Mutating a minibinder against a bacterial type 1 glutamine amidotransferase domain-containing protein

Target sequence: MDLADNTGLASIASKIYENGGIVAGVCHGPAGLINIKLDNGKYLVDGKKINAFTNEEEAEVKLTQVVPFLLEDQLKSRGAKFEKSGLWQTHVVNDQRVITGQNPQSAKAVGEAILKELQK

Starting binder sequence: GVEELIEILKERVEKYNAKSLIIFFPTVIRRSEDEEEAALSAITFTRDENGEVEVRPQEGVVPEDSPLHQRIIRSGHFTVEDLLAALEALRELN

All structures and outcomes below are model predictions, and none has been tested in the laboratory.

1. The first mutant carries Q58L, in binder strand 3, where the glutamine rests against target L9. Applied to the reference (the best design so far, here the starting binder), Q58L is predicted to be binding-neutral. Leucine touches the same L9, so a more hydrophobic side chain seems to add little here. The mutation is not kept.

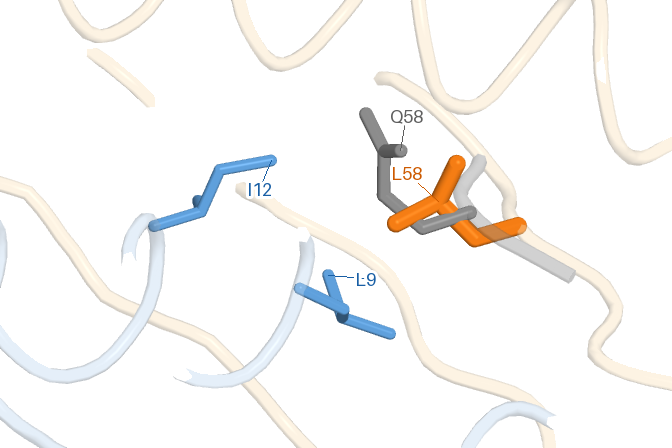
Q58L beside target L9 and I12, with the old side chain in gray, the new one in orange and target residues in blue. Here and below, any dashes link polar atoms that lie close in one sampled model; a bond that most other predictions lack is treated as absent in the text.

2. L21P and F25P together alter binder strand 1. L21 lies against target I22 and I114, while F25 only grazes target V26 and G29. In comparison to the reference, the binder carrying both shows a loss of predicted affinity. P21 loses the leucine's close packing, and P25 remains peripheral. Proline lacks a backbone NH and fits poorly in a strand that pairs with the target. Either mutation or both could be responsible, and both are dropped.

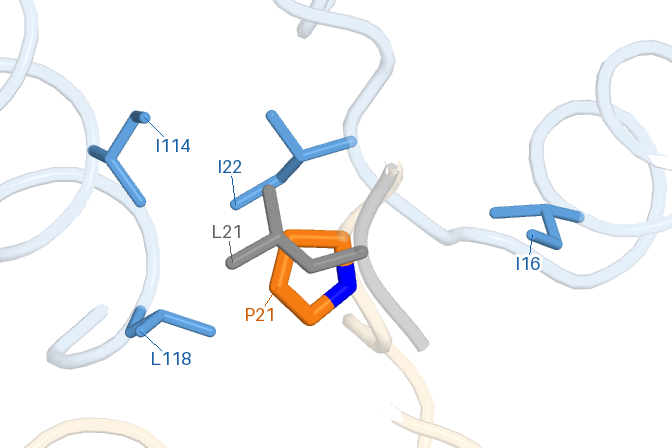
L21P with target I16, I22, I114 and L118.

3. Next is P63D, in a binder loop where the proline meets target M1 and D2. Modelled binding holds. Aspartate makes no lasting contact with the target, which suggests that this touch on the target's N-terminus is dispensable. The reference keeps P63.

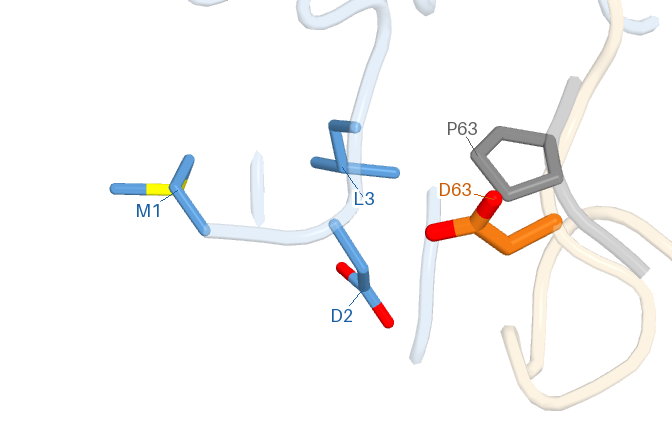
P63D with target M1, D2 and L3.

4. F24H changes a strand 1 residue whose ring sits among target L9, A13, G29, G32 and L33, and whose backbone hydrogen-bonds to target A24 and V26. Applied to the reference, it is computed to be binding-neutral. Histidine preserves the backbone pairing and the contacts with target G29, G32 and L33. It gives up target L9 and A13 but adds a hydrogen bond to the backbone of target A24, which may offset the lost packing. F24 stays.

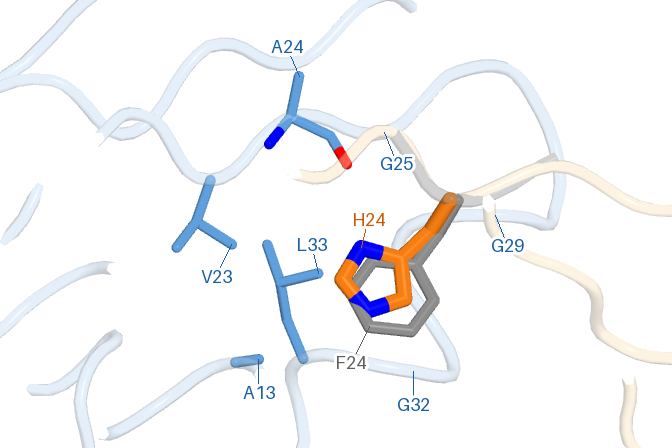
F24H among target A13, A24, G29, G32 and L33.

5. P26V replaces a strand 1 proline that contacts target C27 and H28. Compared with the reference, this mutant shows no appreciable change in predicted affinity. The binder settles differently, with valine against target L3 and H28. The backbone bond from binder F24 to target V26 disappears, while binder A38 reaches target V66, so gains and losses may cancel. The mutation is set aside.

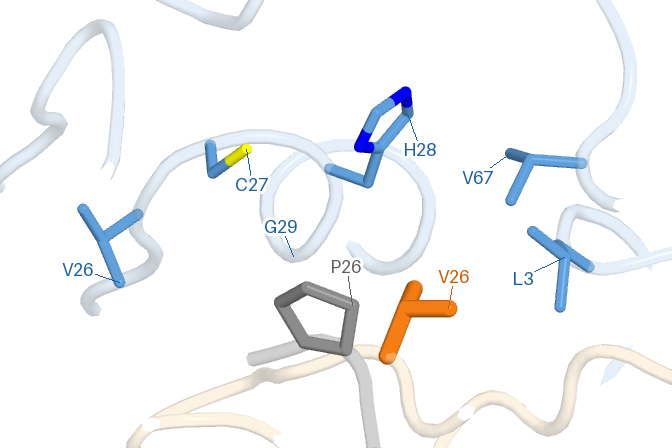
P26V with target L3, V26, C27 and H28.

6. The mutation in question now is L87S, in binder helix 2, where leucine leans on target A107 and K108. Binding is expected to hold. The small, polar serine falls out of regular contact, implying that the leucine contributes little in this arrangement. L87 is retained.

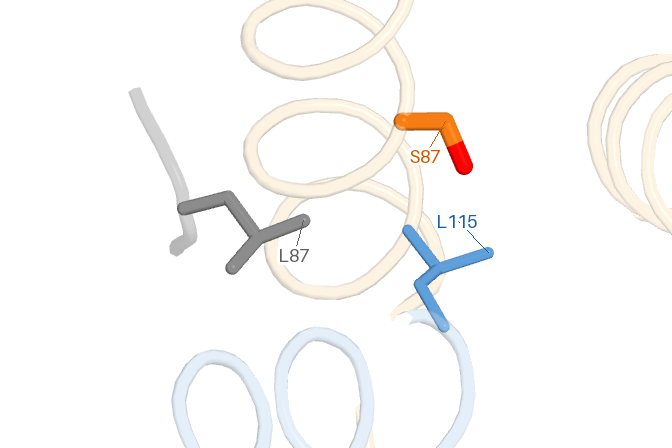
L87S near target L115, with the old binder overlaid on the new pose.

7. D82N swaps an acid for an amide in helix 2, at an aspartate with no consistent target contact. Applied to the reference, it favors binding in the model. The binder repositions, and asparagine hydrogen-bonds to the backbone of target P104 while lying against target A107 and K108. Binder A86 also reaches target K108. The likely reason is that an amide can donate a hydrogen bond to a backbone carbonyl, which a charged aspartate cannot. This mutant becomes the reference.

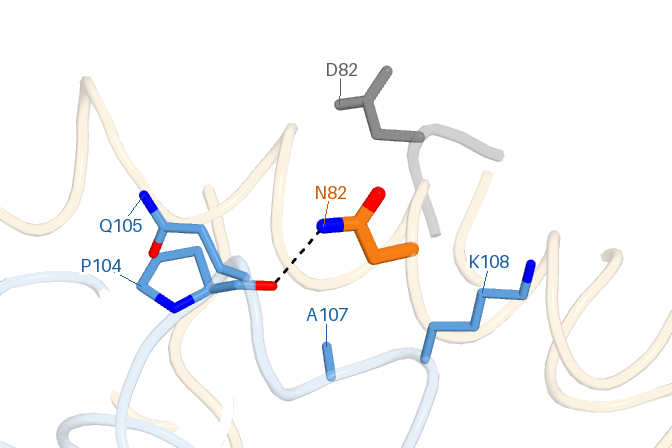
D82N with target P104, Q105, A107 and K108, with the old binder overlaid on the new pose.

8. L21A shortens the strand 1 leucine that contacts target I22 and I114. Relative to the reference, the mutant shows a large loss of predicted affinity. Alanine only brushes target I16 and I22 and no longer reaches I114. Binder R12 and V13 also lose target L115 and L118, respectively. Leucine probably fills a hydrophobic space between the target's strand and helix that a methyl group leaves empty, in keeping with the earlier L21P-containing mutant. L21 stays.

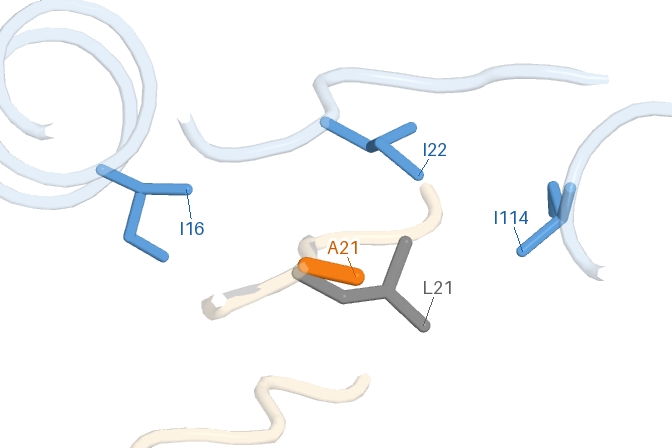
L21A with target I16, I22 and I114.

9. Next comes T79S, in helix 2, where threonine makes only glancing contact with target V26, P104 and A107. Predicted binding worsens. Serine loses even that contact, and binder L40 and R71 come away from target H28 and V61, respectively. The threonine's methyl group may help seat the helix, although such light contacts do not fully explain the result. The mutation is dropped.

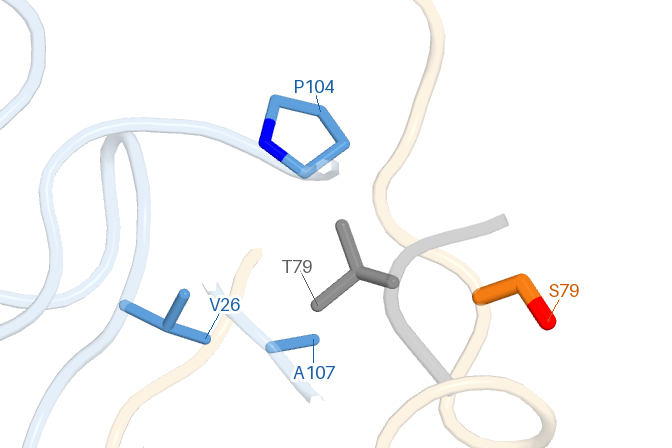
T79S with target V26, P104 and A107.

10. N82F puts an aromatic ring in place of the helix 2 asparagine that bonds to the backbone of target P104 and touches target A107 and K108. Applied to the reference, it is predicted to disfavor binding. Phenylalanine rests on P104, but the hydrogen bond and the asparagine's other contacts vanish. Since both aspartate and phenylalanine fare worse than asparagine, the site appears to prefer a compact hydrogen-bond donor. N82 remains.

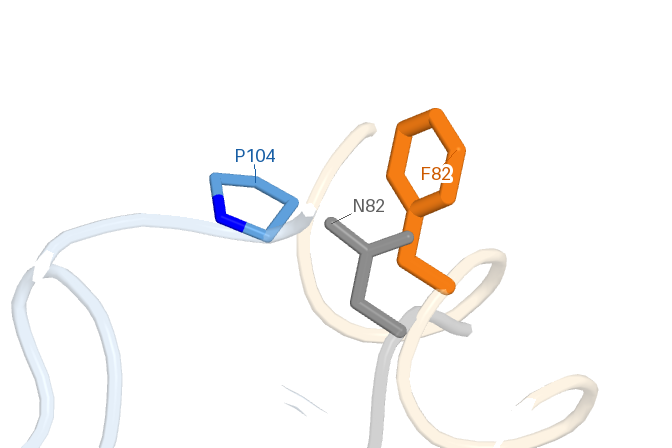
N82F beside target P104, with the old binder overlaid on the new pose.

11. L40F enlarges a residue in binder strand 2 that contacts target L3 and H28. In comparison to the reference, this mutant shows a loss of computed affinity. The ring lies against target A31 and G32 instead. Binder F24 picks up contacts, but binder I23 loses target A24. The larger, stiffer side chain may not fit where leucine does, disturbing the neighboring strand. L40 is kept.

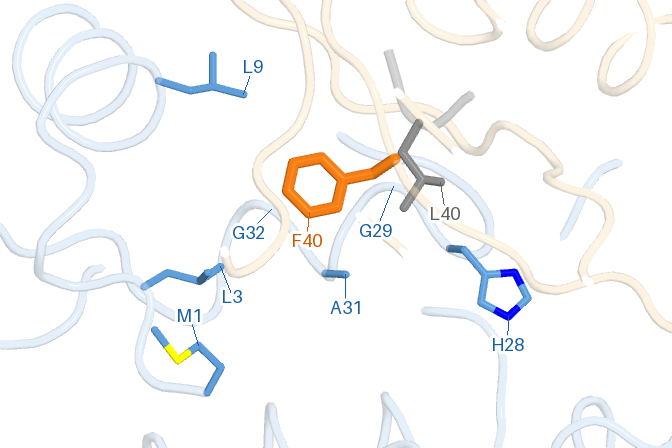
L40F with target L3, H28, A31 and G32.

12. Q58F returns to the strand 3 glutamine, which in the current reference only skims target N6 and L9. Modelled binding holds. Phenylalanine makes closer contact with L9, yet like leucine before it brings no clear benefit. This position seems tolerant of side-chain type, and the reference is unchanged.

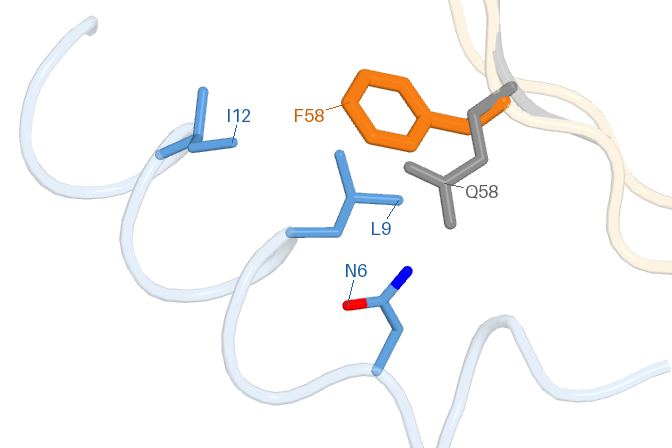
Q58F with target N6, L9 and I12.

13. G60F adds a side chain further along strand 3, where glycine has only faint contact with target L3. Applied to the reference, it is predicted to favor binding. The ring spreads across target D2, L3, N6 and L9, and binder F24 also gains target L3. It probably covers a partly hydrophobic surface that glycine leaves open. Phenylalanine at position 58 reaches much less of this surface, so placement seems to matter as much as size. The mutant becomes the reference.

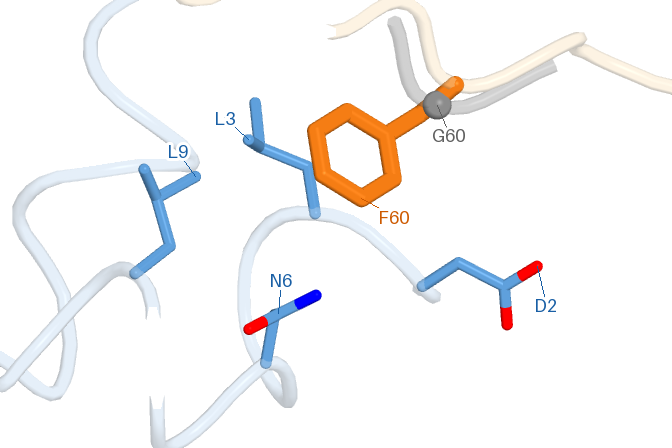
G60F with target D2, L3, N6 and L9.

14. P26V is tried again, now with N82 and F60 present and the strand 1 proline touching target V26 and C27. Compared with the reference, the mutant shows a loss of predicted affinity. The binder moves again, leaving valine against target H28. Binder L40 loses target H28, binder F60 loses target D2, and binder N82 loses target A107. A displacement that was tolerated earlier may be costly once these newer contacts depend on the binder's position. P26 stays.

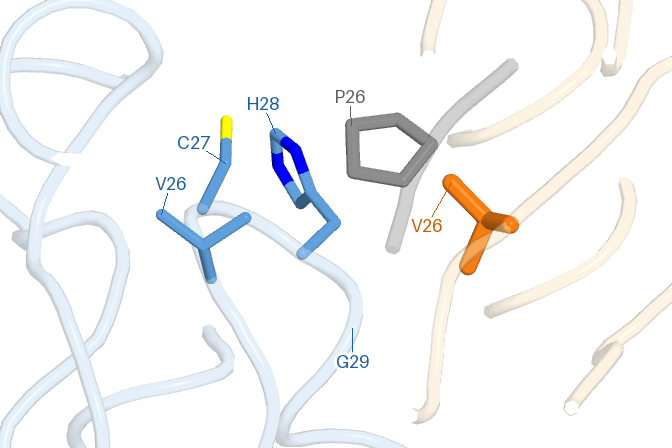
P26V with target V26, C27, H28 and G29.

15. S20G and I23L arrive together. S20, in the loop before strand 1, touches target I16 and forms a backbone hydrogen bond with target I22. I23, within the strand, contacts target A24 and I114. Predicted binding improves. Glycine keeps the backbone bond but loses I16, and leucine keeps A24 but loses I114. Meanwhile binder K19 gains target N19 and G20, and binder T44 gains target I12. The benefit may come from letting these other residues settle closer, but neither mutation can be credited alone. Both enter the reference.

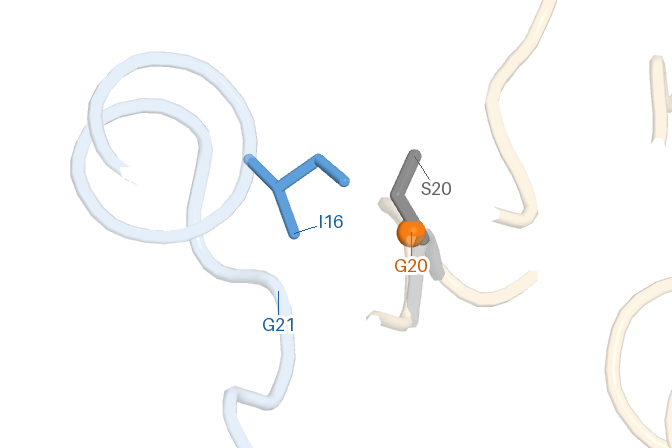
S20G with target I16 and G21.

16. R56Q removes a positive charge from strand 3, at an arginine that just reaches target I12. Applied to the reference, it is expected to be binding-neutral. Glutamine has no persistent target contact, consistent with a position at the margin of the interface. The mutation is not carried forward.

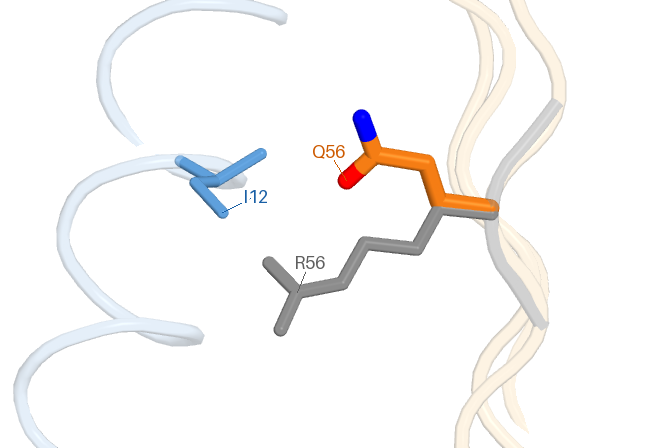
R56Q near target I12.

17. L90H changes a helix 2 leucine lying against target E112 and L115. In comparison to the reference, the binder carrying it shows a gain in predicted affinity. Histidine retains L115 but not E112, and further back along the helix binder R74 gains a hydrogen bond to the backbone of target V61. A more polar ring may suit this spot near a glutamate, though the local contacts offer no clear explanation. This mutant becomes the reference.

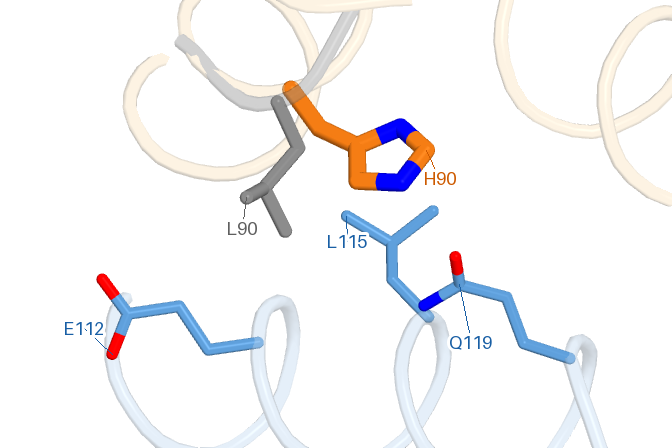
L90H with target E112, L115 and Q119.

18. K19P and R71V are combined. K19, in the loop before strand 1, touches target N19 and G20. R71, in helix 2, contacts target H28, E58 and V61 and forms a salt bridge with E58. Modelled binding holds. Proline keeps the lysine's contacts, and valine lies against target V61 and L63. The salt bridge is lost, as is the bond from binder R74 to target V61. Hydrophobic contact may compensate, or the two mutations may offset each other. Neither is kept.

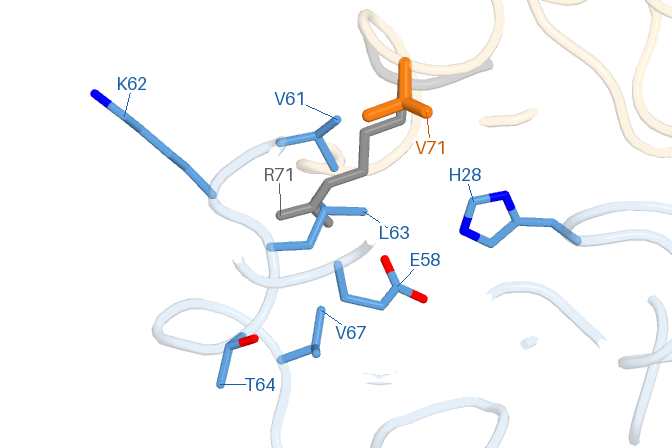
R71V with target H28, E58, V61 and L63.

The best design overall is mutant 17, which carries S20G, I23L, G60F, D82N and L90H. It is predicted to bind far better than the starting binder, with a confidently modelled interface.

Final binder sequence: GVEELIEILKERVEKYNAKGLILFFPTVIRRSEDEEEAALSAITFTRDENGEVEVRPQEFVVPEDSPLHQRIIRSGHFTVENLLAALEAHRELN

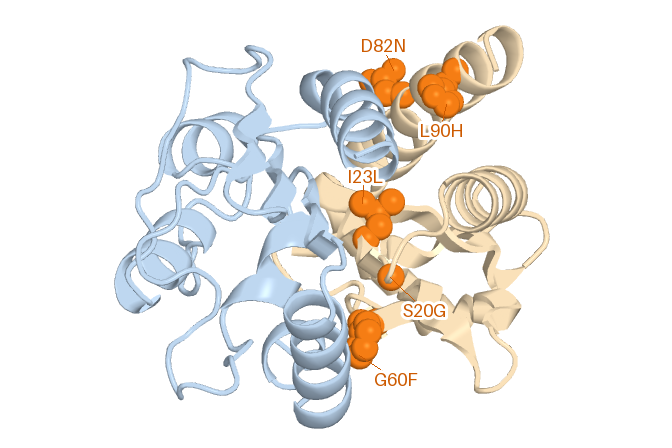
The final complex, with the target in pale blue, the binder in pale orange and the side chains that differ from the start as orange spheres.

Against this target, the predictions favor a binder that pairs a strand with the target's own, through backbone hydrogen bonds from binder positions 20, 22 and 24 to target I22, A24 and V26. Hydrophobic side chains flank that pairing. Binder position 21 is the most sensitive one tested and appears to need leucine's reach toward target I22 and I114. Position 24 accepts either phenylalanine or histidine against target G29, G32 and L33. Glycine at 20 and leucine at 23 are favored as a pair.

Around the strand, the models prefer a large ring at binder position 60 to cover target L3 and L9, leucine at 40, and proline at 26 once the other contacts are in place. Along helix 2, they favor asparagine at 82 as a donor to the backbone of target P104, threonine over serine at 79, and histidine over leucine at 90, beside target L115.

The changes to avoid, by these predictions, are shrinking binder L21, placing prolines at 21 and 25 together, and putting phenylalanine at 40 or 82. The mutations tried at binder positions 56, 58, 63 and 87 make little computed difference, so gaining or losing a contact is not in itself a reason to expect a change in affinity.